Side-chain replacements in a minibinder for a MarR family regulator

The target is a bacterial MarR family transcriptional regulator.

Target sequence: MAVGLQPSRLLAAHLQMERQEGLTLFKLTADAQARLEDLLVRLKGVGLTSEEQAELDAMAELDRIFTYINAQLALAQGQASGP

Starting binder sequence: SEEERREKRRLRREVERDFEELERLIRRKAERLEREGSAAALAASRSLSSSLESVRRDYRELMEIFDRAPPNGSAPIVARAFGQYLRRLRLELV

Every structure and outcome here is a computed prediction, and none has been checked by experiment.

The first variant makes four replacements in the binder: D58→S, I65→A, Y85→L and R88→K. It ranks far lower than the starting design. In the start, D58 and I65 on the binder's second helix supply a salt bridge to target R64 and nonpolar contact around target L75. On the third helix, Y85 lies against target R64 and T67, and R88 pairs with target D63. The variant cannot be placed reliably on the target, so the cost of each change is unknown. The start remains the working design.

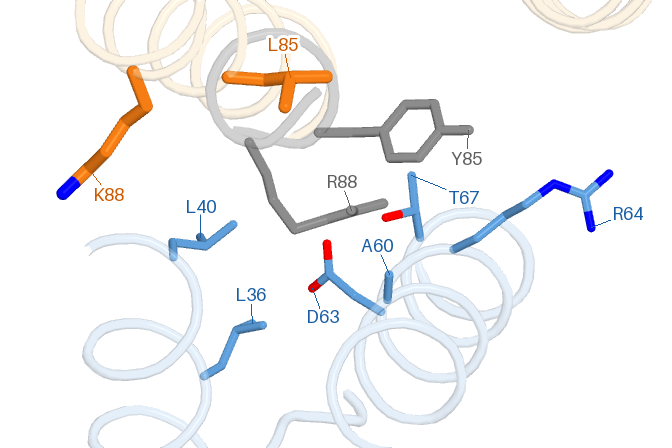
R88→K and Y85→L, overlaid on the starting pose near target D63, R64 and T67, with old side chains gray, new ones orange and target residues blue. Only one of the repeated predictions is pictured each time, with dashes for its possible hydrogen bonds; the text follows the consensus of the predictions, so the two can differ.

Next come D58→L and Y85→E. The predicted loss is large, and again no dependable binding arrangement emerges. Leucine cannot reproduce the aspartate's salt bridge to target R64 or its hydrogen bond to target Y68. Glutamate puts a charge where a broad ring lay, in the neighborhood of the target's acidic D63. Either could matter, and neither is kept.

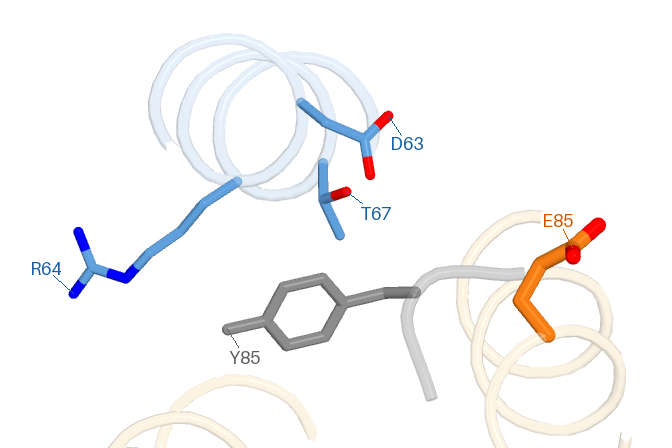
Y85→E, overlaid on the starting pose beside target D63, R64 and T67.

With R68→S, Y85→V and E92→R, the modelled interaction gets much weaker. Binder E92 sits close to target D57, so reversing its charge looks sensible in isolation. But the variant also shortens R68, which leans on target L75, and trades the ring at 85 for a small branched side chain. The model finds no convincing complex, and any benefit at 92 is hidden.

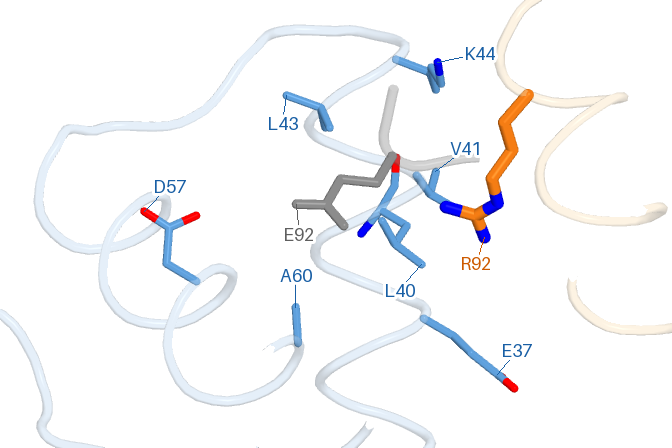
E92→R, superimposed on the starting pose near target L40, K44 and D57.

The combination of D58→Y, P70→S and R88→S also ranks far below the working design. It gives up the salt bridges to target R64 and D63, along with a loop proline that rests against target G78 and Q79. Proline restricts backbone motion, so serine might loosen the turn between the helices, though the docking is too uncertain to tell.

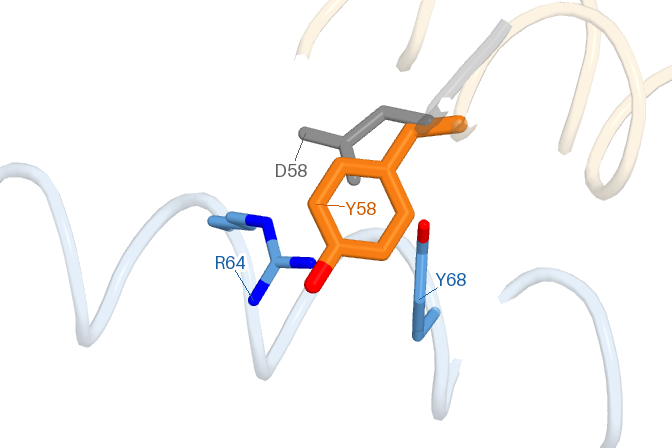
D58→Y, overlaid on the starting pose next to target R64 and Y68.

A variant with D58→Q and R88→H is predicted to destabilize the complex severely. Both new side chains can form hydrogen bonds, but glutamine is neutral and histidine mostly so. Losing the charge pairing with target R64 and D63, with nothing to compensate, may be why no clear binding mode appears.

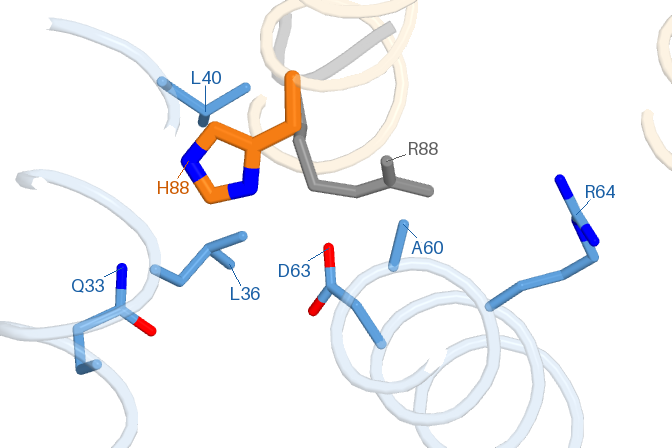
R88→H, shown with target L36, L40, A60 and D63.

V78→N and L91→M, both on the third helix, bring a large predicted loss. Binder V78 meets target A71, and L91 meets target L40 while its backbone hydrogen-bonds to target K44. Asparagine puts a polar amide at a nonpolar contact and is a poor helix former, which makes it the likelier suspect. Methionine is not tested separately, however, and the variant's placement is unresolved.

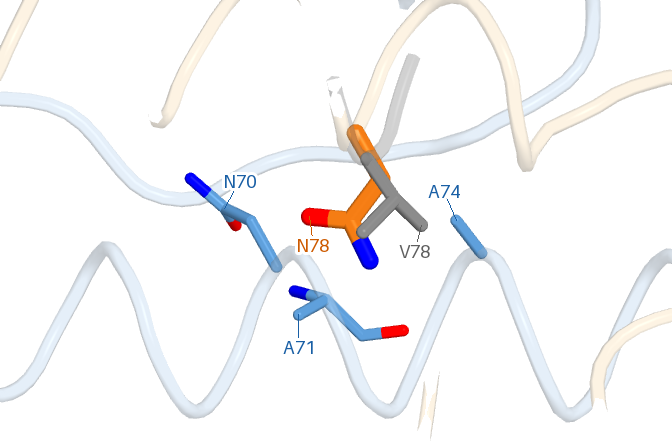
V78→N, laid over the starting pose beside target N70, A71 and A74.

The next variant carries D58→G, R80→T, A81→F and V94→T. It ranks far lower and has no trustworthy position on the target. Glycine and threonine remove the salt bridges from binder D58 to target R64 and from binder R80 to target E21, and glycine tends to weaken helices. A81 only grazed target T67, as V94 did target K44, and whether a phenyl ring fits at 81 is left open.

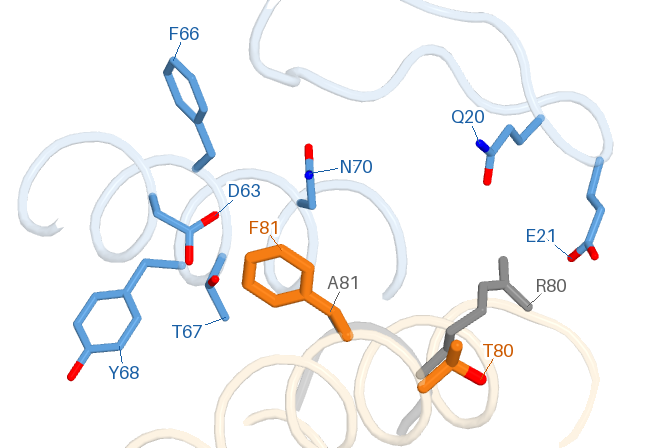
A81→F and R80→T, overlaid on the starting pose near target E21, T67 and N70.

Under E61→R, I65→V and R80→K, the modelled interaction gets weaker. This time the contacts can be read. Binder E61 hydrogen-bonded to target Y68, whereas arginine only brushes it, and the unchanged D58 lets go of that tyrosine too. The shorter valine keeps target A71 and L75 but misses Q72. Lysine, despite sharing arginine's charge, does not maintain the salt bridge to target E21. Chemically similar replacements can still shed contacts, and the start stays the working design.

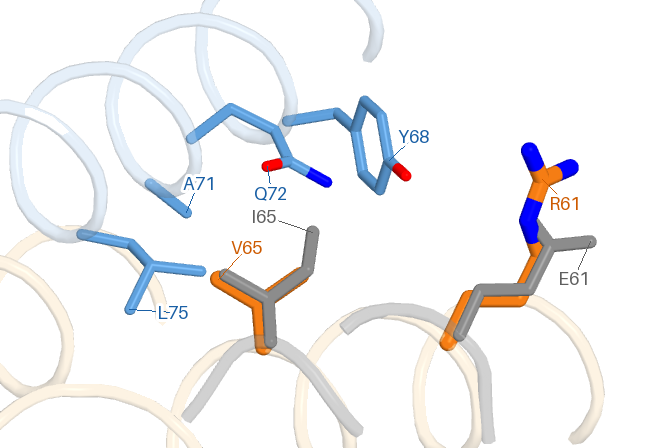
I65→V and E61→R, shown with target Y68, A71, Q72 and L75.

Another set combines E61→Q, R68→V, R88→M and L91→F. The result is a large predicted loss. The replacements disturb binder contacts with target Y68 and L75, remove the salt bridge to target D63, and put a rigid ring where leucine met target L40. With no credible model of the bound state, these effects cannot be sorted out.

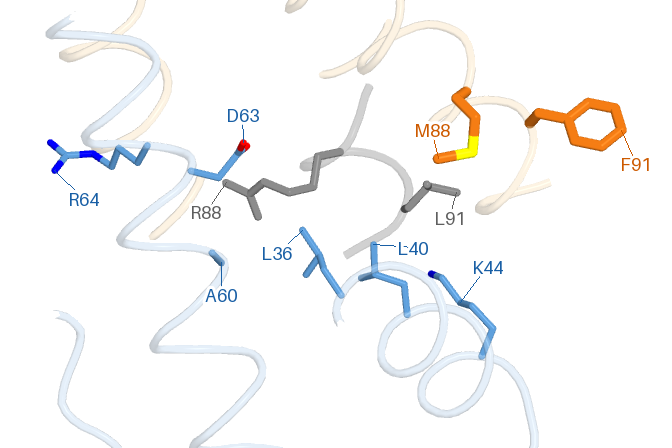
R88→M and L91→F, superimposed on the starting pose near target L36, L40, K44 and D63.

S74→N, R80→Y, A81→Y and Y85→Q together rank lower than the working design. Binder N74 keeps a hydrogen bond to the backbone of target A74 and reaches target L23, but drops the bond to target G78. Y81 finds target K27, and R88 gains contact with target L36 and L40. Against that, Y80 loses the link to target E21, Q85 no longer covers target T67, and D58 loses its packing against target R64 and Y68. The losses apparently outweigh the additions.

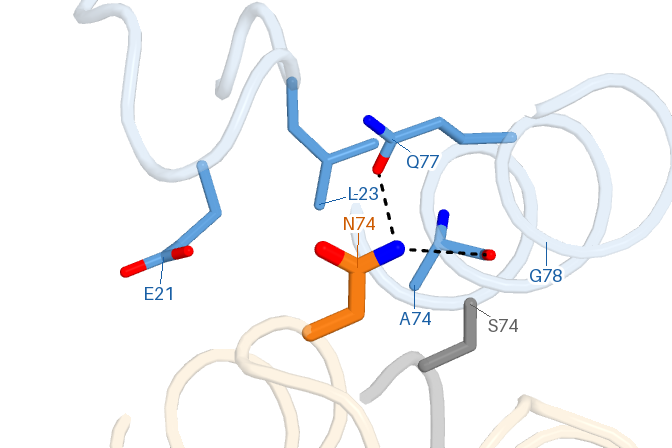
S74→N, shown with target L23, A74 and G78.

A69→L and G73→S follow, and the modelled interaction gets stronger. In the binder's loop, alanine hardly reached target L75, while leucine settles against both A74 and L75 of the target, plausibly burying more nonpolar surface. Serine only skims target E21, as glycine did, though it may steady the start of the third helix. Elsewhere, binder I65 gains target Y68 and I77 gains target Q20 and L25, while the hydrogen bonds from D58 to target Y68 and from S74 to target A74 disappear. Both replacements enter the working design.

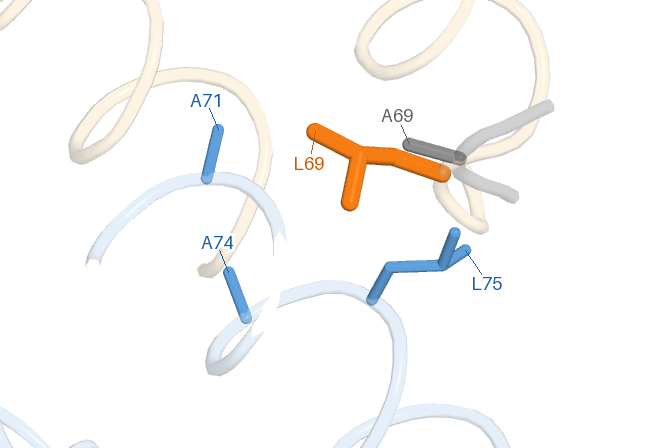
A69→L, shown with target A71, A74 and L75.

On that background come S54→Q, S74→L and A81→E, for a predicted gain. Binder S74 had been left with only faint contacts, and leucine fills the space among target L23, A74 and Q77. E81 reaches where alanine could not, forming a salt bridge with target K27 and a hydrogen bond to target N70. Q54 makes only glancing contact with target R64. Binder R80 also picks up a hydrogen bond to target Q20, while I77 slips off target L23. The new contacts at 74 and 81 are the likeliest explanation, and all three replacements are carried forward.

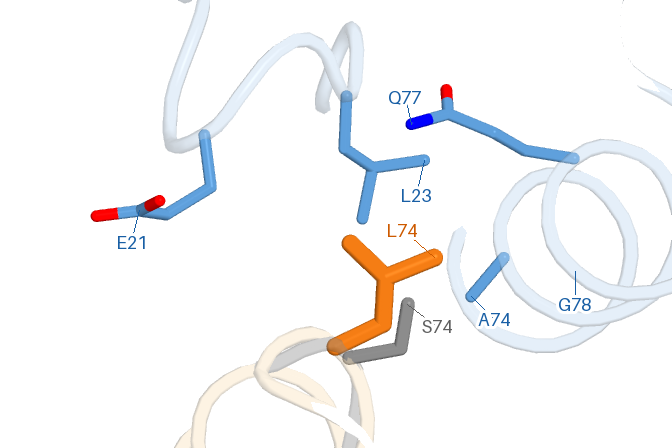
S74→L, shown with target L23, A74 and Q77.

P76→R, R88→L, L91→R and E92→I are then made together. They are predicted to stabilize the complex. Binder R76 forms a salt bridge with target E21, where proline made no lasting contact. L88 gives up the salt bridge to target D63 but lies against it and against target L36 and L40. R91 retains the old contacts with target L40 and K44 and adds a salt bridge to target E37. I92 removes a negative charge near target D57 and touches target L56.

Earlier variants that replaced R88 all ranked far lower, but each had other changes, and this one shows that arginine is not required there. Nonpolar side chains on the leucine patch, with a charge pair alongside, seem to suit this end of the site. All four replacements join the working design.

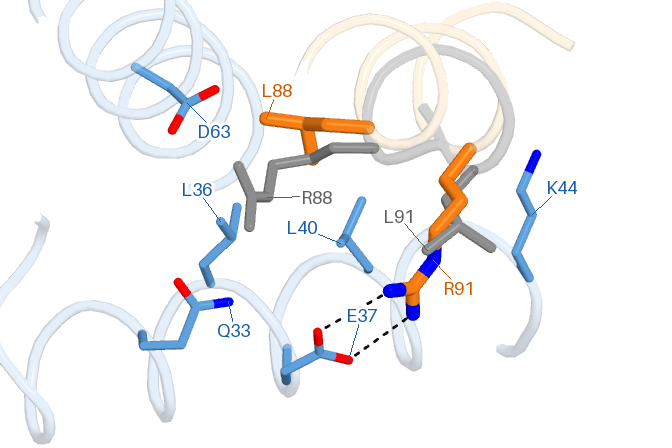
R88→L and L91→R, shown with target L36, E37, L40, K44 and D63.

Three tryptophans are tried next: Q54→W, R57→W and E81→W. The variant ranks lower. For all their size, binder W54 and W57 only graze target R64 and Y68. W81 lies against target K27 but cannot form glutamate's salt bridge, and the one between binder R76 and target E21 also goes. The extra bulk seems to buy too little to cover the lost charge pairs, and it is not kept.

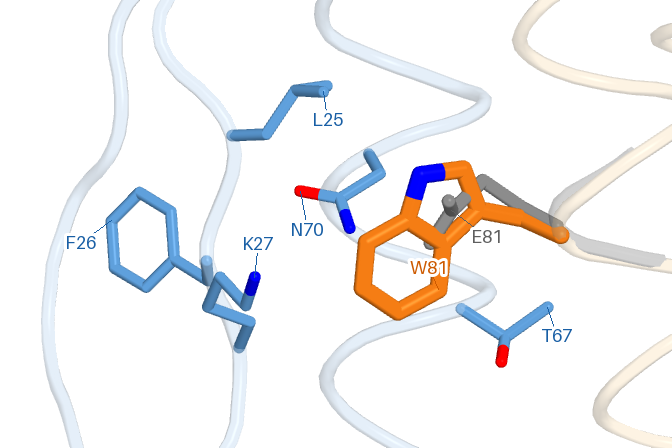
E81→W, shown with target L25, K27 and N70.

With I65→F, L74→Y and I77→T, the modelled interaction gets weaker. Binder F65 trades target L75 for Y68, and Y74 trades target A74 for G22 and G78. T77 stays against target L23 and L25 and hydrogen-bonds to target E21, but the R76 salt bridge to that glutamate is lost, as is the contact between binder V78 and target A71. The rings may fit this surface less closely than the aliphatic side chains did. The working design is unchanged.

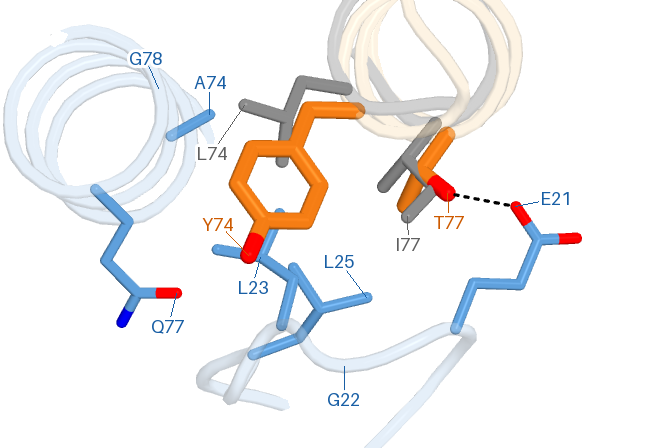
L74→Y and I77→T, shown with target E21, L23, L25, A74 and G78.

R76→P and I92→E restore two starting residues, alongside E81→Q. The outcome is a predicted loss. Proline abandons target E21. Glutamine hydrogen-bonds to target N70 but lacks the charge to pair with target K27. Binder E92 still reaches target L56, yet brings back the negative charge beside target D57. All three changes worsen the charge match, which probably explains the result, and none is adopted.

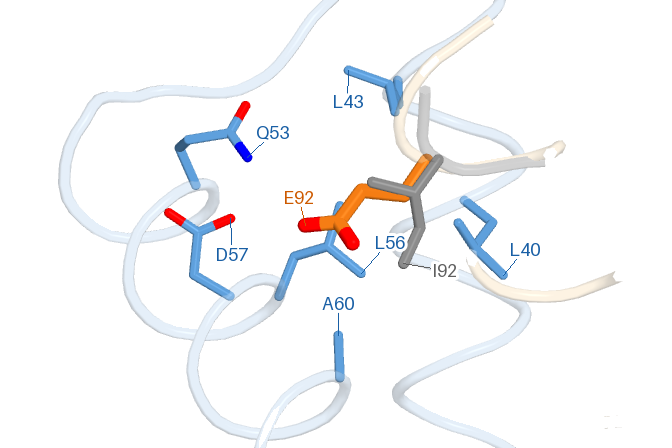
I92→E, shown with target L40, L56 and D57.

D58→S, L62→Q and R68→Q leave the ranking essentially unchanged. Serine loses the salt bridge to target R64, though binder Q54 now rests against that arginine. Q62 exchanges packing against target T67 and Y68 for a hydrogen bond to the T67 backbone, and Q68 contacts target L75 as arginine did. D58→S was also part of the first variant, which ranked far lower, but in this context the aspartate is dispensable. With no clear gain, the working design stays as it is.

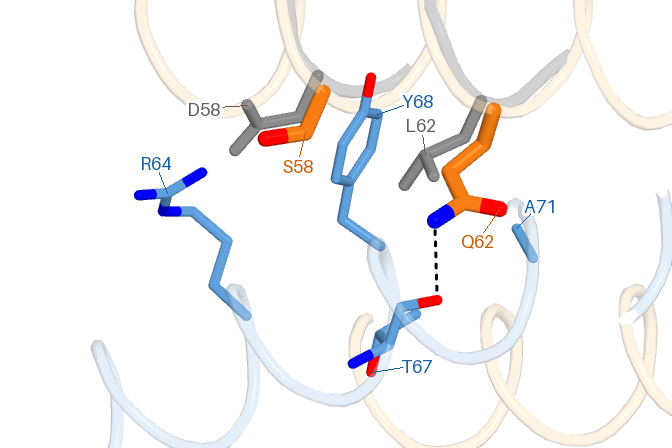
L62→Q and D58→S, shown with target R64, T67 and Y68.

The best design overall carries S54→Q, A69→L, G73→S, S74→L, P76→R, A81→E, R88→L, L91→R and E92→I. It ranks far above the start, and its interface is predicted with confidence.

Final binder sequence: SEEERREKRRLRREVERDFEELERLIRRKAERLEREGSAAALAASRSLSSSLEQVRRDYRELMEIFDRLPPNSLARIVAREFGQYLRLLRRILV

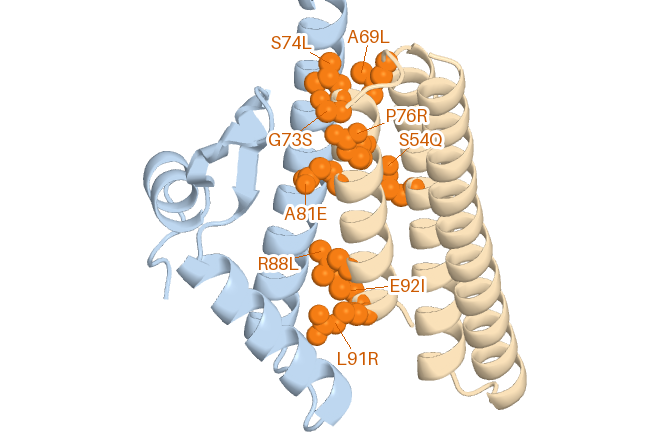
The whole final complex, with the target pale blue, the binder pale orange and the side chains that differ from the start as orange spheres.

Because the replacements came in groups, the lessons for single positions are inferences. The predictions favor aliphatic side chains over two nonpolar regions of the target. Binder I65, L69, L74, I77 and V78 cover the one formed by target L23, L25, A71, A74 and L75, while binder L88 and I92 cover target L36, L40 and L56. Between them, binder F82 and Y85 lie against target T67. Every variant that replaced Y85 ranked lower, so its ring is worth keeping.

Around this core, the predictions favor complementary charges: binder R76 for target E21, E81 for target K27 and R91 for target E37. Binder D58, L62 and R68 appear more tolerant, at least in the improved design. The models argue against an acidic residue at 92 beside target D57, against more polar replacements at 77 and 78, and against large aromatic rings at 65, 74 or 81 that displace a close fit or a salt bridge.